The target is 5-methyltetrahydrofolate--homocysteine methyltransferase from Desulfosporosinus sp. I2, possibly just one domain of it.

Target sequence: MIIVGELINSTRKAIAKAIEEKDKAYLQDLTRQQAEAGAHYIDVNGASGGDELENVKWLVELIQEVIDVPLCIDSPNPQALKVGLELCSKKPMINSISAEPERWELVLPLVEQYKSKVIILCMDDKGMPESIEDRFESLIS

Starting minibinder: QERINRRGGSIIFDSEEIKSIRKYMRAVKRGEKPTAEHRLGRELIREMEEVRRMYQANGPKFSLNV

The predicted pose of the binder on its target:
């Protein structure tokens, strides 16, 4: 079982505020707590609290100062993924992509380039009634 | 399996598994019939479907953080 510590998520008001205020000590303490609790990866979401690319850069740097645990870069934006993945010191994970093969062209090359793991959300079938395999095969018709 | 998230309907692939999936995808985009070398990539896509089916059978009310 792989445990991902997801407390550093900017959709949480306290985290967004900490990013905005550059409260490094608070975020580093949360990082240590997750590693001590047994997290195998620390998730990083910098989408709110300012510019996402700058947030991801800053968060990745401050987190890696205090733990040896690899990171999970959490964004639907390929540009933010690339910024975060580039800074990871250990083999990272990507959180996440949907099981929508037509959107994979932007993210799967990053998985190969950075030799990462990737989380695939298999249950996202909203507005898409076809099986994953059928959707994939329909691209060739 | 450790890469299957029974509670969230997700699966984790490594870069070699993604490489296998992409090899299959490229063959499909070129209009080629899948061969034995694409077997792993096809099986990984079918594994995603099995995870989705398992999630649908258990429902969202069993989606808890672990």

All structures and effects on binding described here were predicted by computer, not measured.

## Variant 1

With I11→F/D14→N/V28→I in the binder, predicted binding fell far below that of the starting design, which remained the working design. I11 had sat in the binder's strand, hydrogen-bonding through its backbone to target I120 and packing against target I120 and C122. Loop residue D14 had only grazed the target, while V28, in the first helix, had met target I140. Phenylalanine may have crowded the paired strands, but no reliable pose emerged to show which replacement mattered.

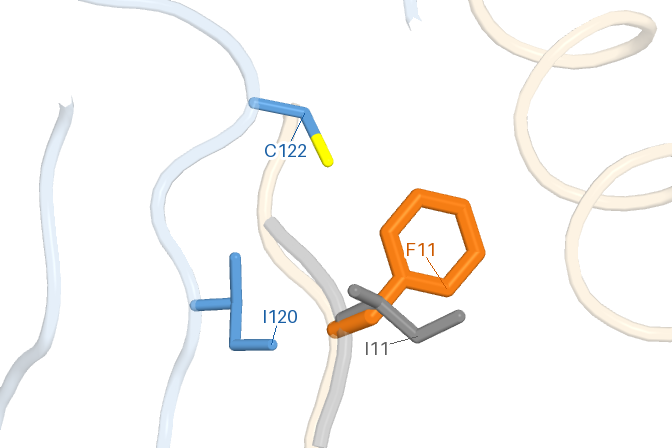
I11→F near target I120 and C122, with the old side chain gray, the new one orange and target residues blue. Only one of the repeated predictions is pictured each time, with dashes for its possible hydrogen bonds; some don't hold up in repeat predictions, and the text doesn't count them.

## Variant 2

Following K19→E/Y55→W, the modelled complex showed impaired binding, and the pair was dropped. In the first helix, K19 had rested against target E112. Glutamate hardly reached it, plausibly because like charges repel. In the second helix, tryptophan kept the tyrosine's contact with target M123. Some packing was gained elsewhere, but binder I21 lost target W104, and binder K29 lost its salt bridge to target E105.

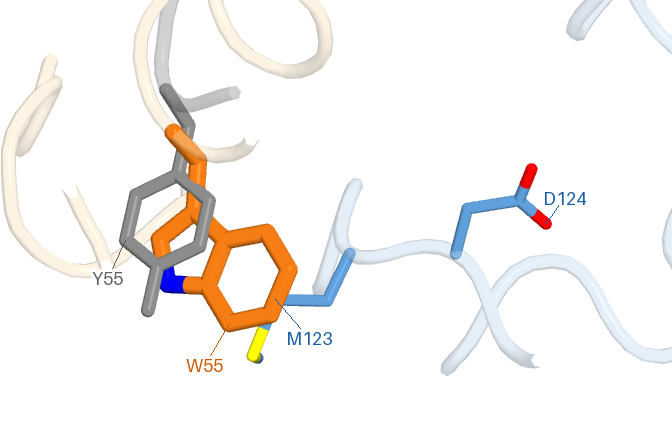
Y55→W beside target M123 and D124.

## Variant 3

I11→V/F13→Y/I21→F was predicted to be strongly unfavorable and was discarded. Strand residues I11 and F13 had both packed against target I120, and I21 in the first helix against target W104. The added hydroxyl at 13 or the ring at 21 may have fitted these nonpolar surroundings poorly, though without a dependable pose the cause stayed open.

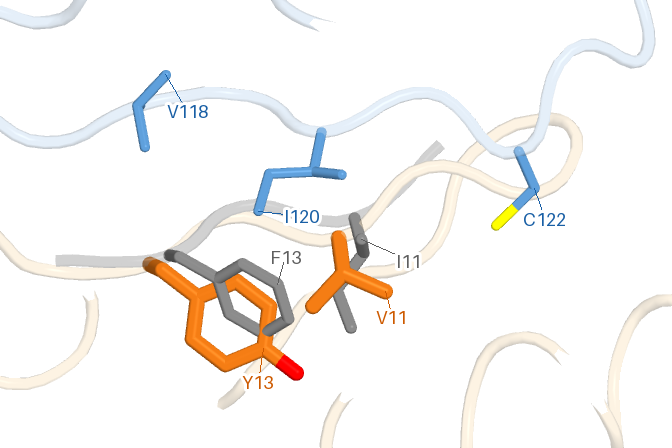
F13→Y and I11→V with target V118, I120 and C122.

## Variant 4

In simulations of the complex, K19→M/R22→K/E49→D was predicted to bind more favorably than the working design and took its place. M19 kept the contact with target E112 and added target V111, a natural partner for a nonpolar chain. K22 preserved the arginine's salt bridge to target E112 and packing on target L108, though it lost target P109.

In the second helix, E49 had hydrogen-bonded to the backbone of target I132. The shorter D49 bonded to the backbone of both target I132 and E133, despite the latter's like charge. Carboxylates suit the exposed backbone amides at the start of a helix, so this may have helped, but no replacement was tested alone.

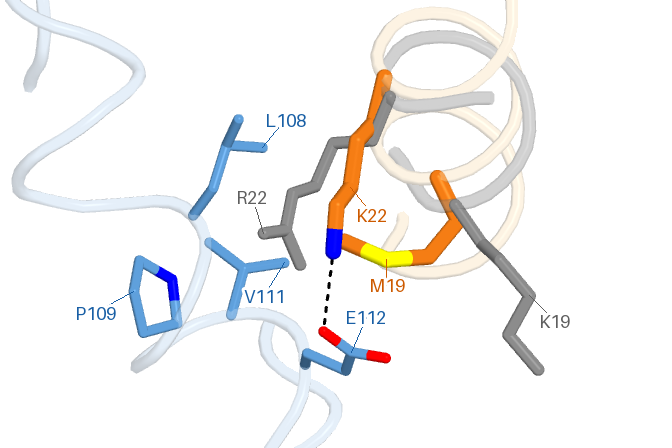
R22→K and K19→M with target L108, P109, V111 and E112.

## Variant 5

I18→M/V28→L was favorable for predicted binding, so this variant became the working design. Both positions lay in the first helix. I18 had touched target W104, V111 and V118, and methionine added target L108 and I120. Its longer, flexible chain probably filled the hydrophobic space between the target's helix and strand more fully. L28 traded target E137 and L139 for I140. Either replacement, or both, could have supplied the gain.

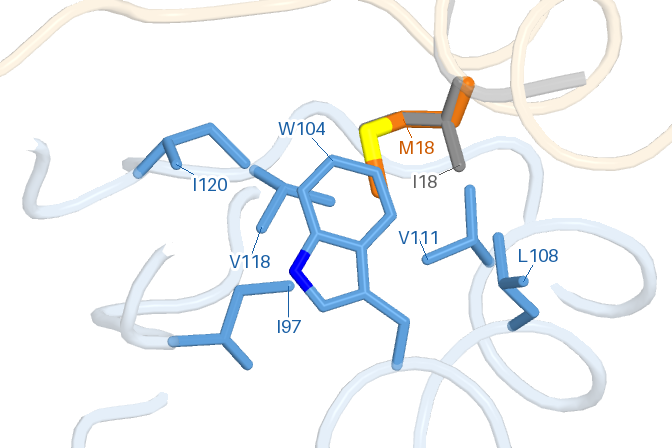
I18→M among target I97, W104, L108, V111, V118 and I120.

## Variant 6

Computed binding by S10→I/I11→V/R26→E resembled that of the working design, which was kept. In the strand, I10 added target I119 to the serine's contact with target L121. V11 maintained the backbone bond and packing with target I120 and also touched target C122. Position 26 had no stable partner with either charge. Binder R52 gained a salt bridge to target D124 and a bond to the backbone of target M128, yet the extra contacts brought no net benefit.

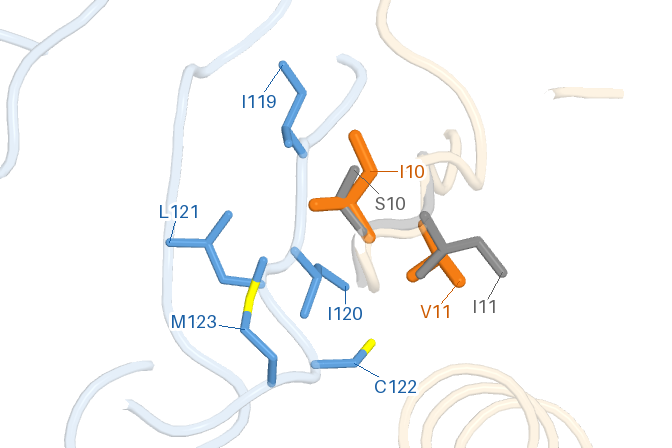
I11→V and S10→I along target I119, I120, L121, C122 and M123.

## Variant 7

Per the model, G8→R/I11→V/R39→K moved binding neither up nor down, and it was not adopted. Loop residue G8 had brushed target M123, whereas arginine found no lasting contact. Position 39 in the second helix stayed unengaged. V11 again preserved the interactions with target I120, suggesting that either β-branched residue suited the strand, and that the loss in variant 3 came from position 13, position 21 or the combination.

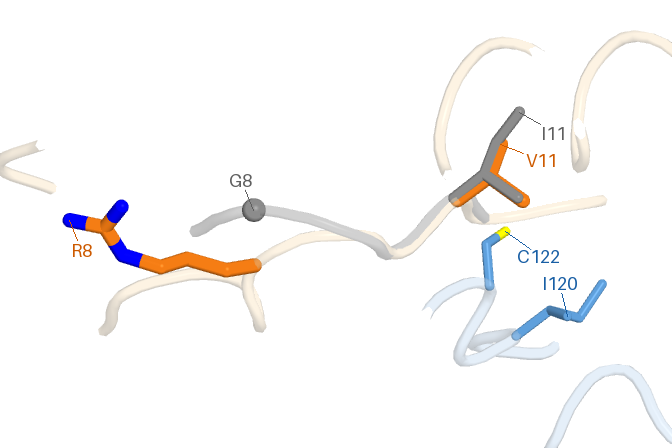
I11→V and G8→R, shown with target I120 and C122.

## Variant 8

Following R3→Q/I12→A/L28→M, predicted binding was impaired, and the working design stood. In the strand, I12 had packed against target I2, M93, K117 and I119, while alanine only skimmed that surface. This lost packing was the likeliest cause, because M28 still met target I140 and binder position 3, in a loop, merely exchanged target I3 for M1.

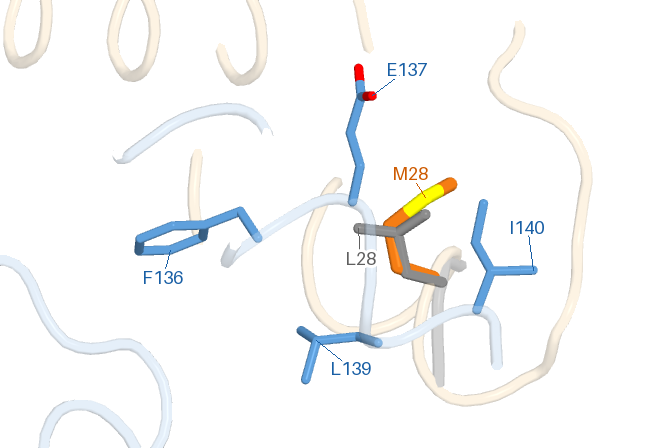
L28→M near target F136, E137, L139 and I140.

## Variant 9

E2→D/S10→I/L40→Y had essentially no predicted effect and was set aside. Near the binder's N-terminus, D2 grazed target L7 where glutamate had made no stable contact. Position 40 in the second helix had no regular partner before or after. As in variant 6, I10 reached target I119 and binder R52 engaged target D124 and M128, again without an advantage.

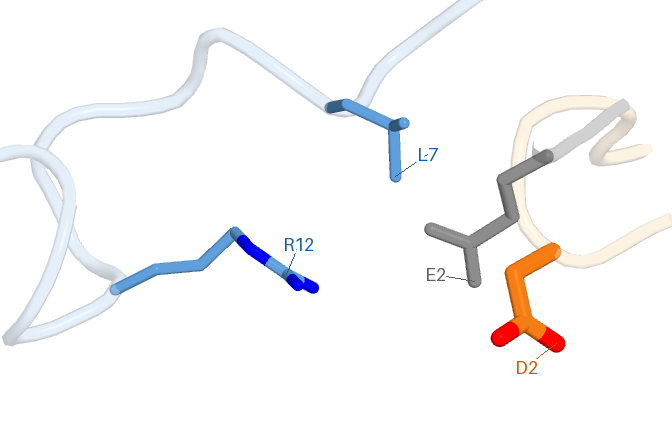
E2→D with target L7 and R12.

## Variant 10

In simulations, I4→H/D14→E/K22→Q was computed to bind about as favorably as the working design, which stayed in place. In the binder's loops, H4 packed against target M1 and I2 and bonded to the former's backbone, while the longer E14 formed salt bridges with target K91 and K117. Both old residues had made only glancing contacts. However, uncharged Q22 gave up the salt bridge to target E112, and binder R42 lost its own to target E137. Gains and losses may have cancelled.

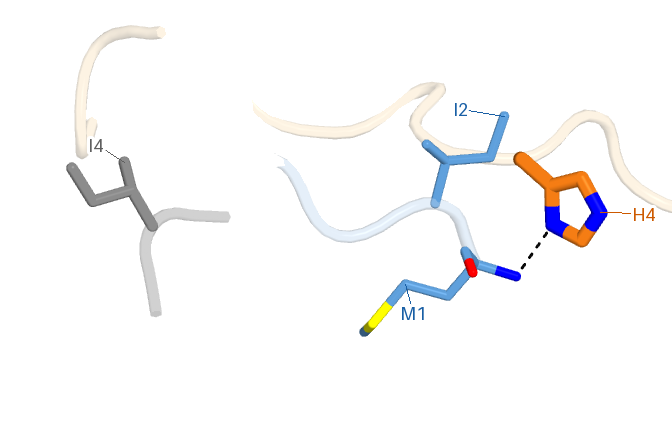
I4→H beside target M1 and I2, with the old binder laid onto the new pose.

## Variant 11

M18→I/M19→N/V51→W was highly unfavorable for predicted binding and was rejected. It shortened both methionines that had met target V111 and put a bulky ring system where V51, in the second helix, had rested on target C122. No trustworthy pose resulted. Since earlier designs had docked with isoleucine at 18, the polar residue at 19 or crowding at 51 seemed likelier explanations.

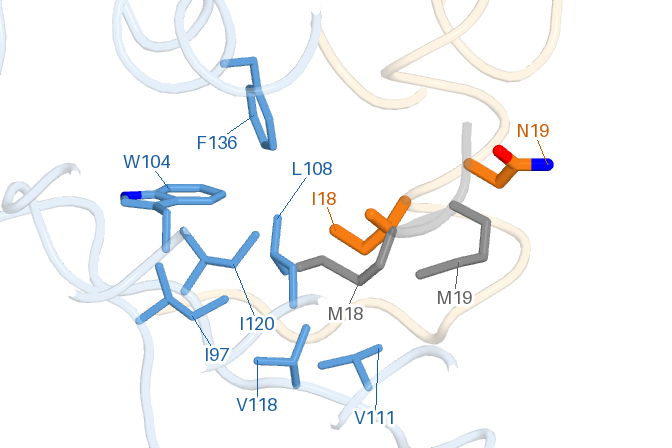
M18→I and M19→N with target W104, L108, V111, V118 and I120.

## Variant 12

Predicted binding by S15→E/M48→N/V51→N trailed the working design by a wide margin, and none of it was kept. S15 had opened the first helix, touching target K115 and bonding to the backbone of target S116. In the second helix, M48 had nestled among target W104, I120, C122, I132 and F136, with V51 also on target C122. Burying polar amides in such a greasy site would probably be costly, although the model gave no convincing pose to check.

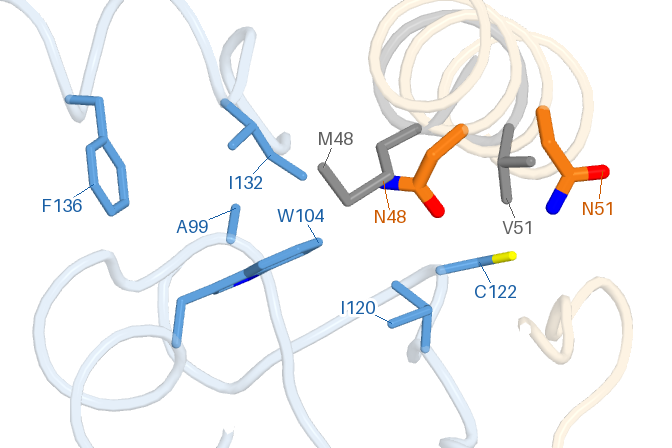
M48→N and V51→N with target W104, I120, C122, I132 and F136.

## Variant 13

Per the model, R3→W/M25→W/R52→F moved binding sharply downward, leaving the working design unchanged. In the first helix, M25 had spanned target P101, W104, L108, F136 and L139. Tryptophan retained only P101 and F136 of these and added target E105, perhaps being too bulky to settle in. In the second helix, F52 lost the arginine's hydrogen bond to the backbone of target P129, and W3 lost hold of target I3. The whole binder shifted, and its M48 parted from target F136.

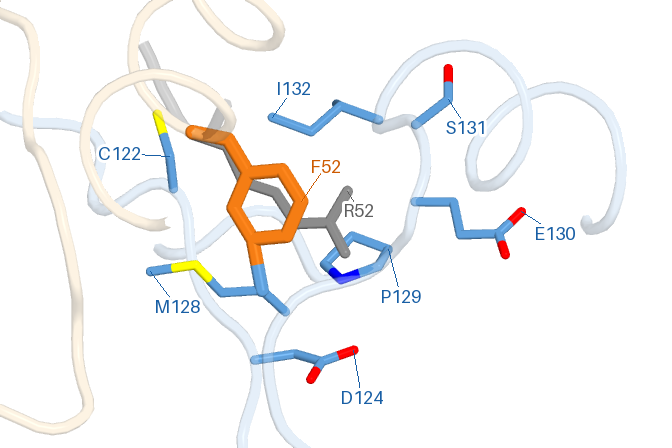
R52→F with target C122, M128, P129 and I132.

## Variant 14

Following Y24→K/R46→N/V51→M, modelled binding was severely impaired, and the variant was abandoned. Y24 in the first helix had scarcely met target E137. In the second, R46 had formed a salt bridge with target E133 that asparagine could not reproduce, and V51 had lain against target C122. No credible pose was found. Every replacement of V51 had accompanied a large loss, hinting at a preference for valine, but always alongside other changes.

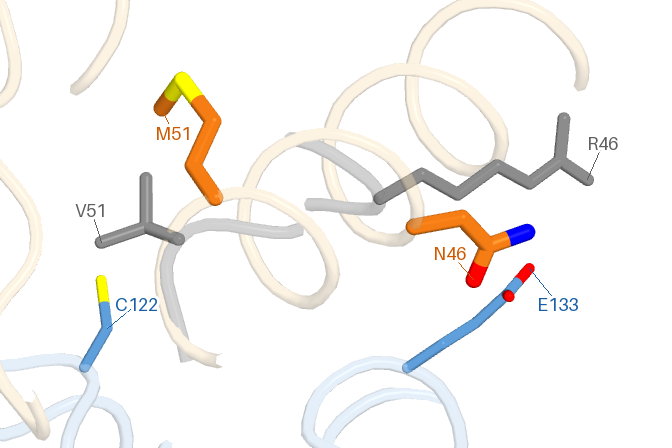
V51→M and R46→N near target C122 and E133, with the variant laid onto the earlier design's pose.

## Variant 15

G8→S/I45→A/V66→L was predicted to be very unfavorable and was not carried forward. In the second helix, I45 had packed against target I132, E133 and F136, whereas alanine only brushed the first two. Binder M25 also left target P101, W104 and L108 for I132. Position 8 still grazed target M123 and position 66 remained unengaged, so the missing bulk at 45 probably unsettled the interface.

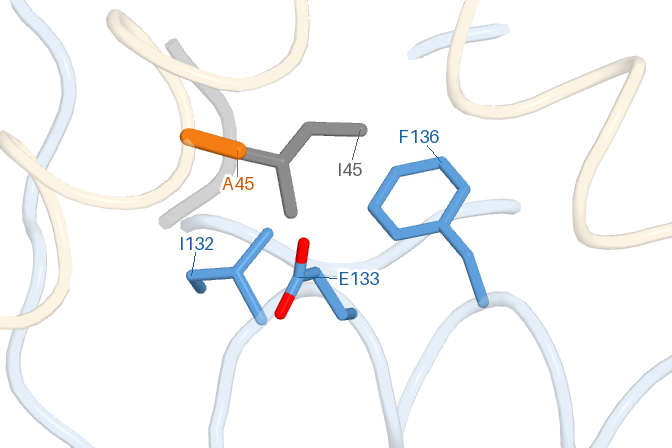
I45→A facing target I132, E133 and F136.

## Variant 16

In simulations, I21→V/D49→S/R52→M was predicted to bind far less favorably than the working design, which was retained. The smaller V21 no longer held target W104. S49 lost the bonds to the backbone of target I132 and E133. M52 packed against several target residues, including P129, but its side chain could not replace the arginine's hydrogen bond. Binder K22 also lost its salt bridge to target E112. New packing apparently failed to offset these losses, whose separate costs were unknown.

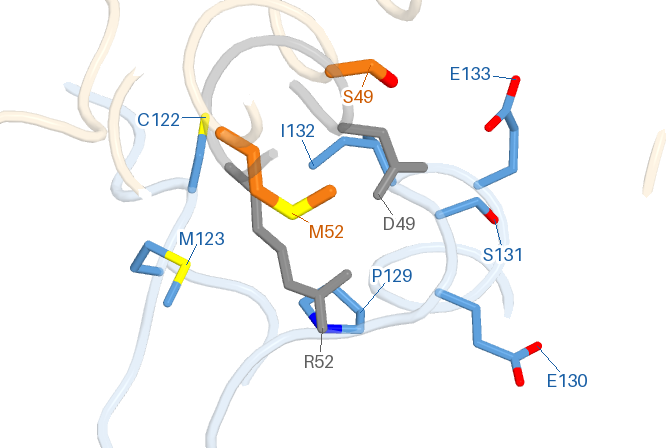
R52→M and D49→S with target M123, P129, S131, I132 and E133.

## Variant 17

E2→D/E43→A was neutral for predicted binding and was not adopted. The previously unengaged position 2 now packed against target M1 and bonded to its backbone, unlike in variant 9, suggesting a mobile terminus. Position 43 in the second helix had no steady partner either way. Binder R52 again reached target D124 and M128 without improving the outcome.

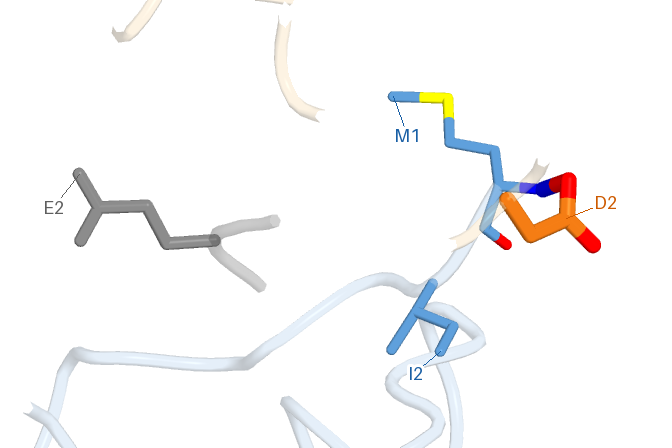
E2→D beside target M1 and I2, with the old binder laid onto the new pose.

## The final design

The best design overall was variant 5, carrying I18→M/K19→M/R22→K/V28→L/E49→D. It had a confidently modelled interface and was predicted to bind far better than the starting design.

Final sequence: QERINRRGGSIIFDSEEMMSIKKYMRALKRGEKPTAEHRLGRELIREMDEVRRMYQANGPKFSLNV

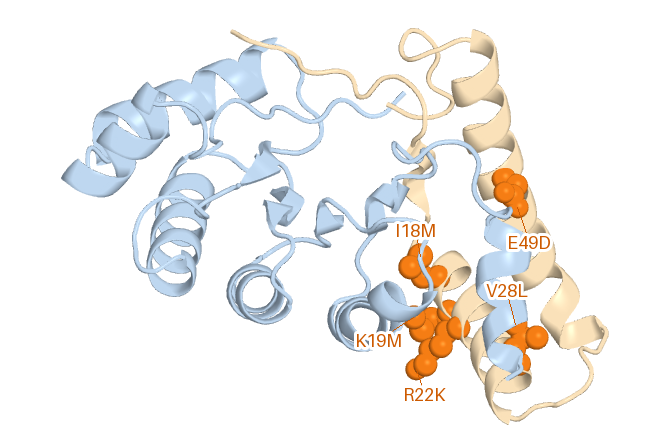
The whole final complex, with the target pale blue, the binder pale orange and side chains that differ from the start as orange spheres.

## What the target wants from a binder

The predictions favored a binder whose positions 9 to 13 paired by backbone hydrogen bonds with target V118 to M123. That strand suited isoleucine or valine at 11, a sizeable hydrophobic residue at 12 and phenylalanine at 13.

They also favored well-filled nonpolar packing from both helices. Binder M18, M25 and M48 each reached several target residues around W104, L108, I120 and F136. They were supported by binder M19 on target V111, I21 on target W104, L28 on target I140, I45 on target I132 and F136, and V51 on target C122.

Around this core, the preferred design offered aspartate at 49 to the backbone of target I132 and E133, and arginine at 52 to that of target P129. Its K22, K29, R42 and R46 paired with target E112, E105, E137 and E133, respectively, although the first and third bridges were lost in one variant with no net predicted cost.

Because replacements always came in groups, the cautions are inferences. The predictions disfavored alanine at 12 or 45, shortening 21, aromatic bulk at 11, 21 or 25, glutamate at 19, a polar residue at 48, replacing V51, and removing the hydrogen-bonding groups at 49 and 52. Changes at 2, 4, 10, 26, 39, 40 and 43 appeared tolerated but brought no predicted gain.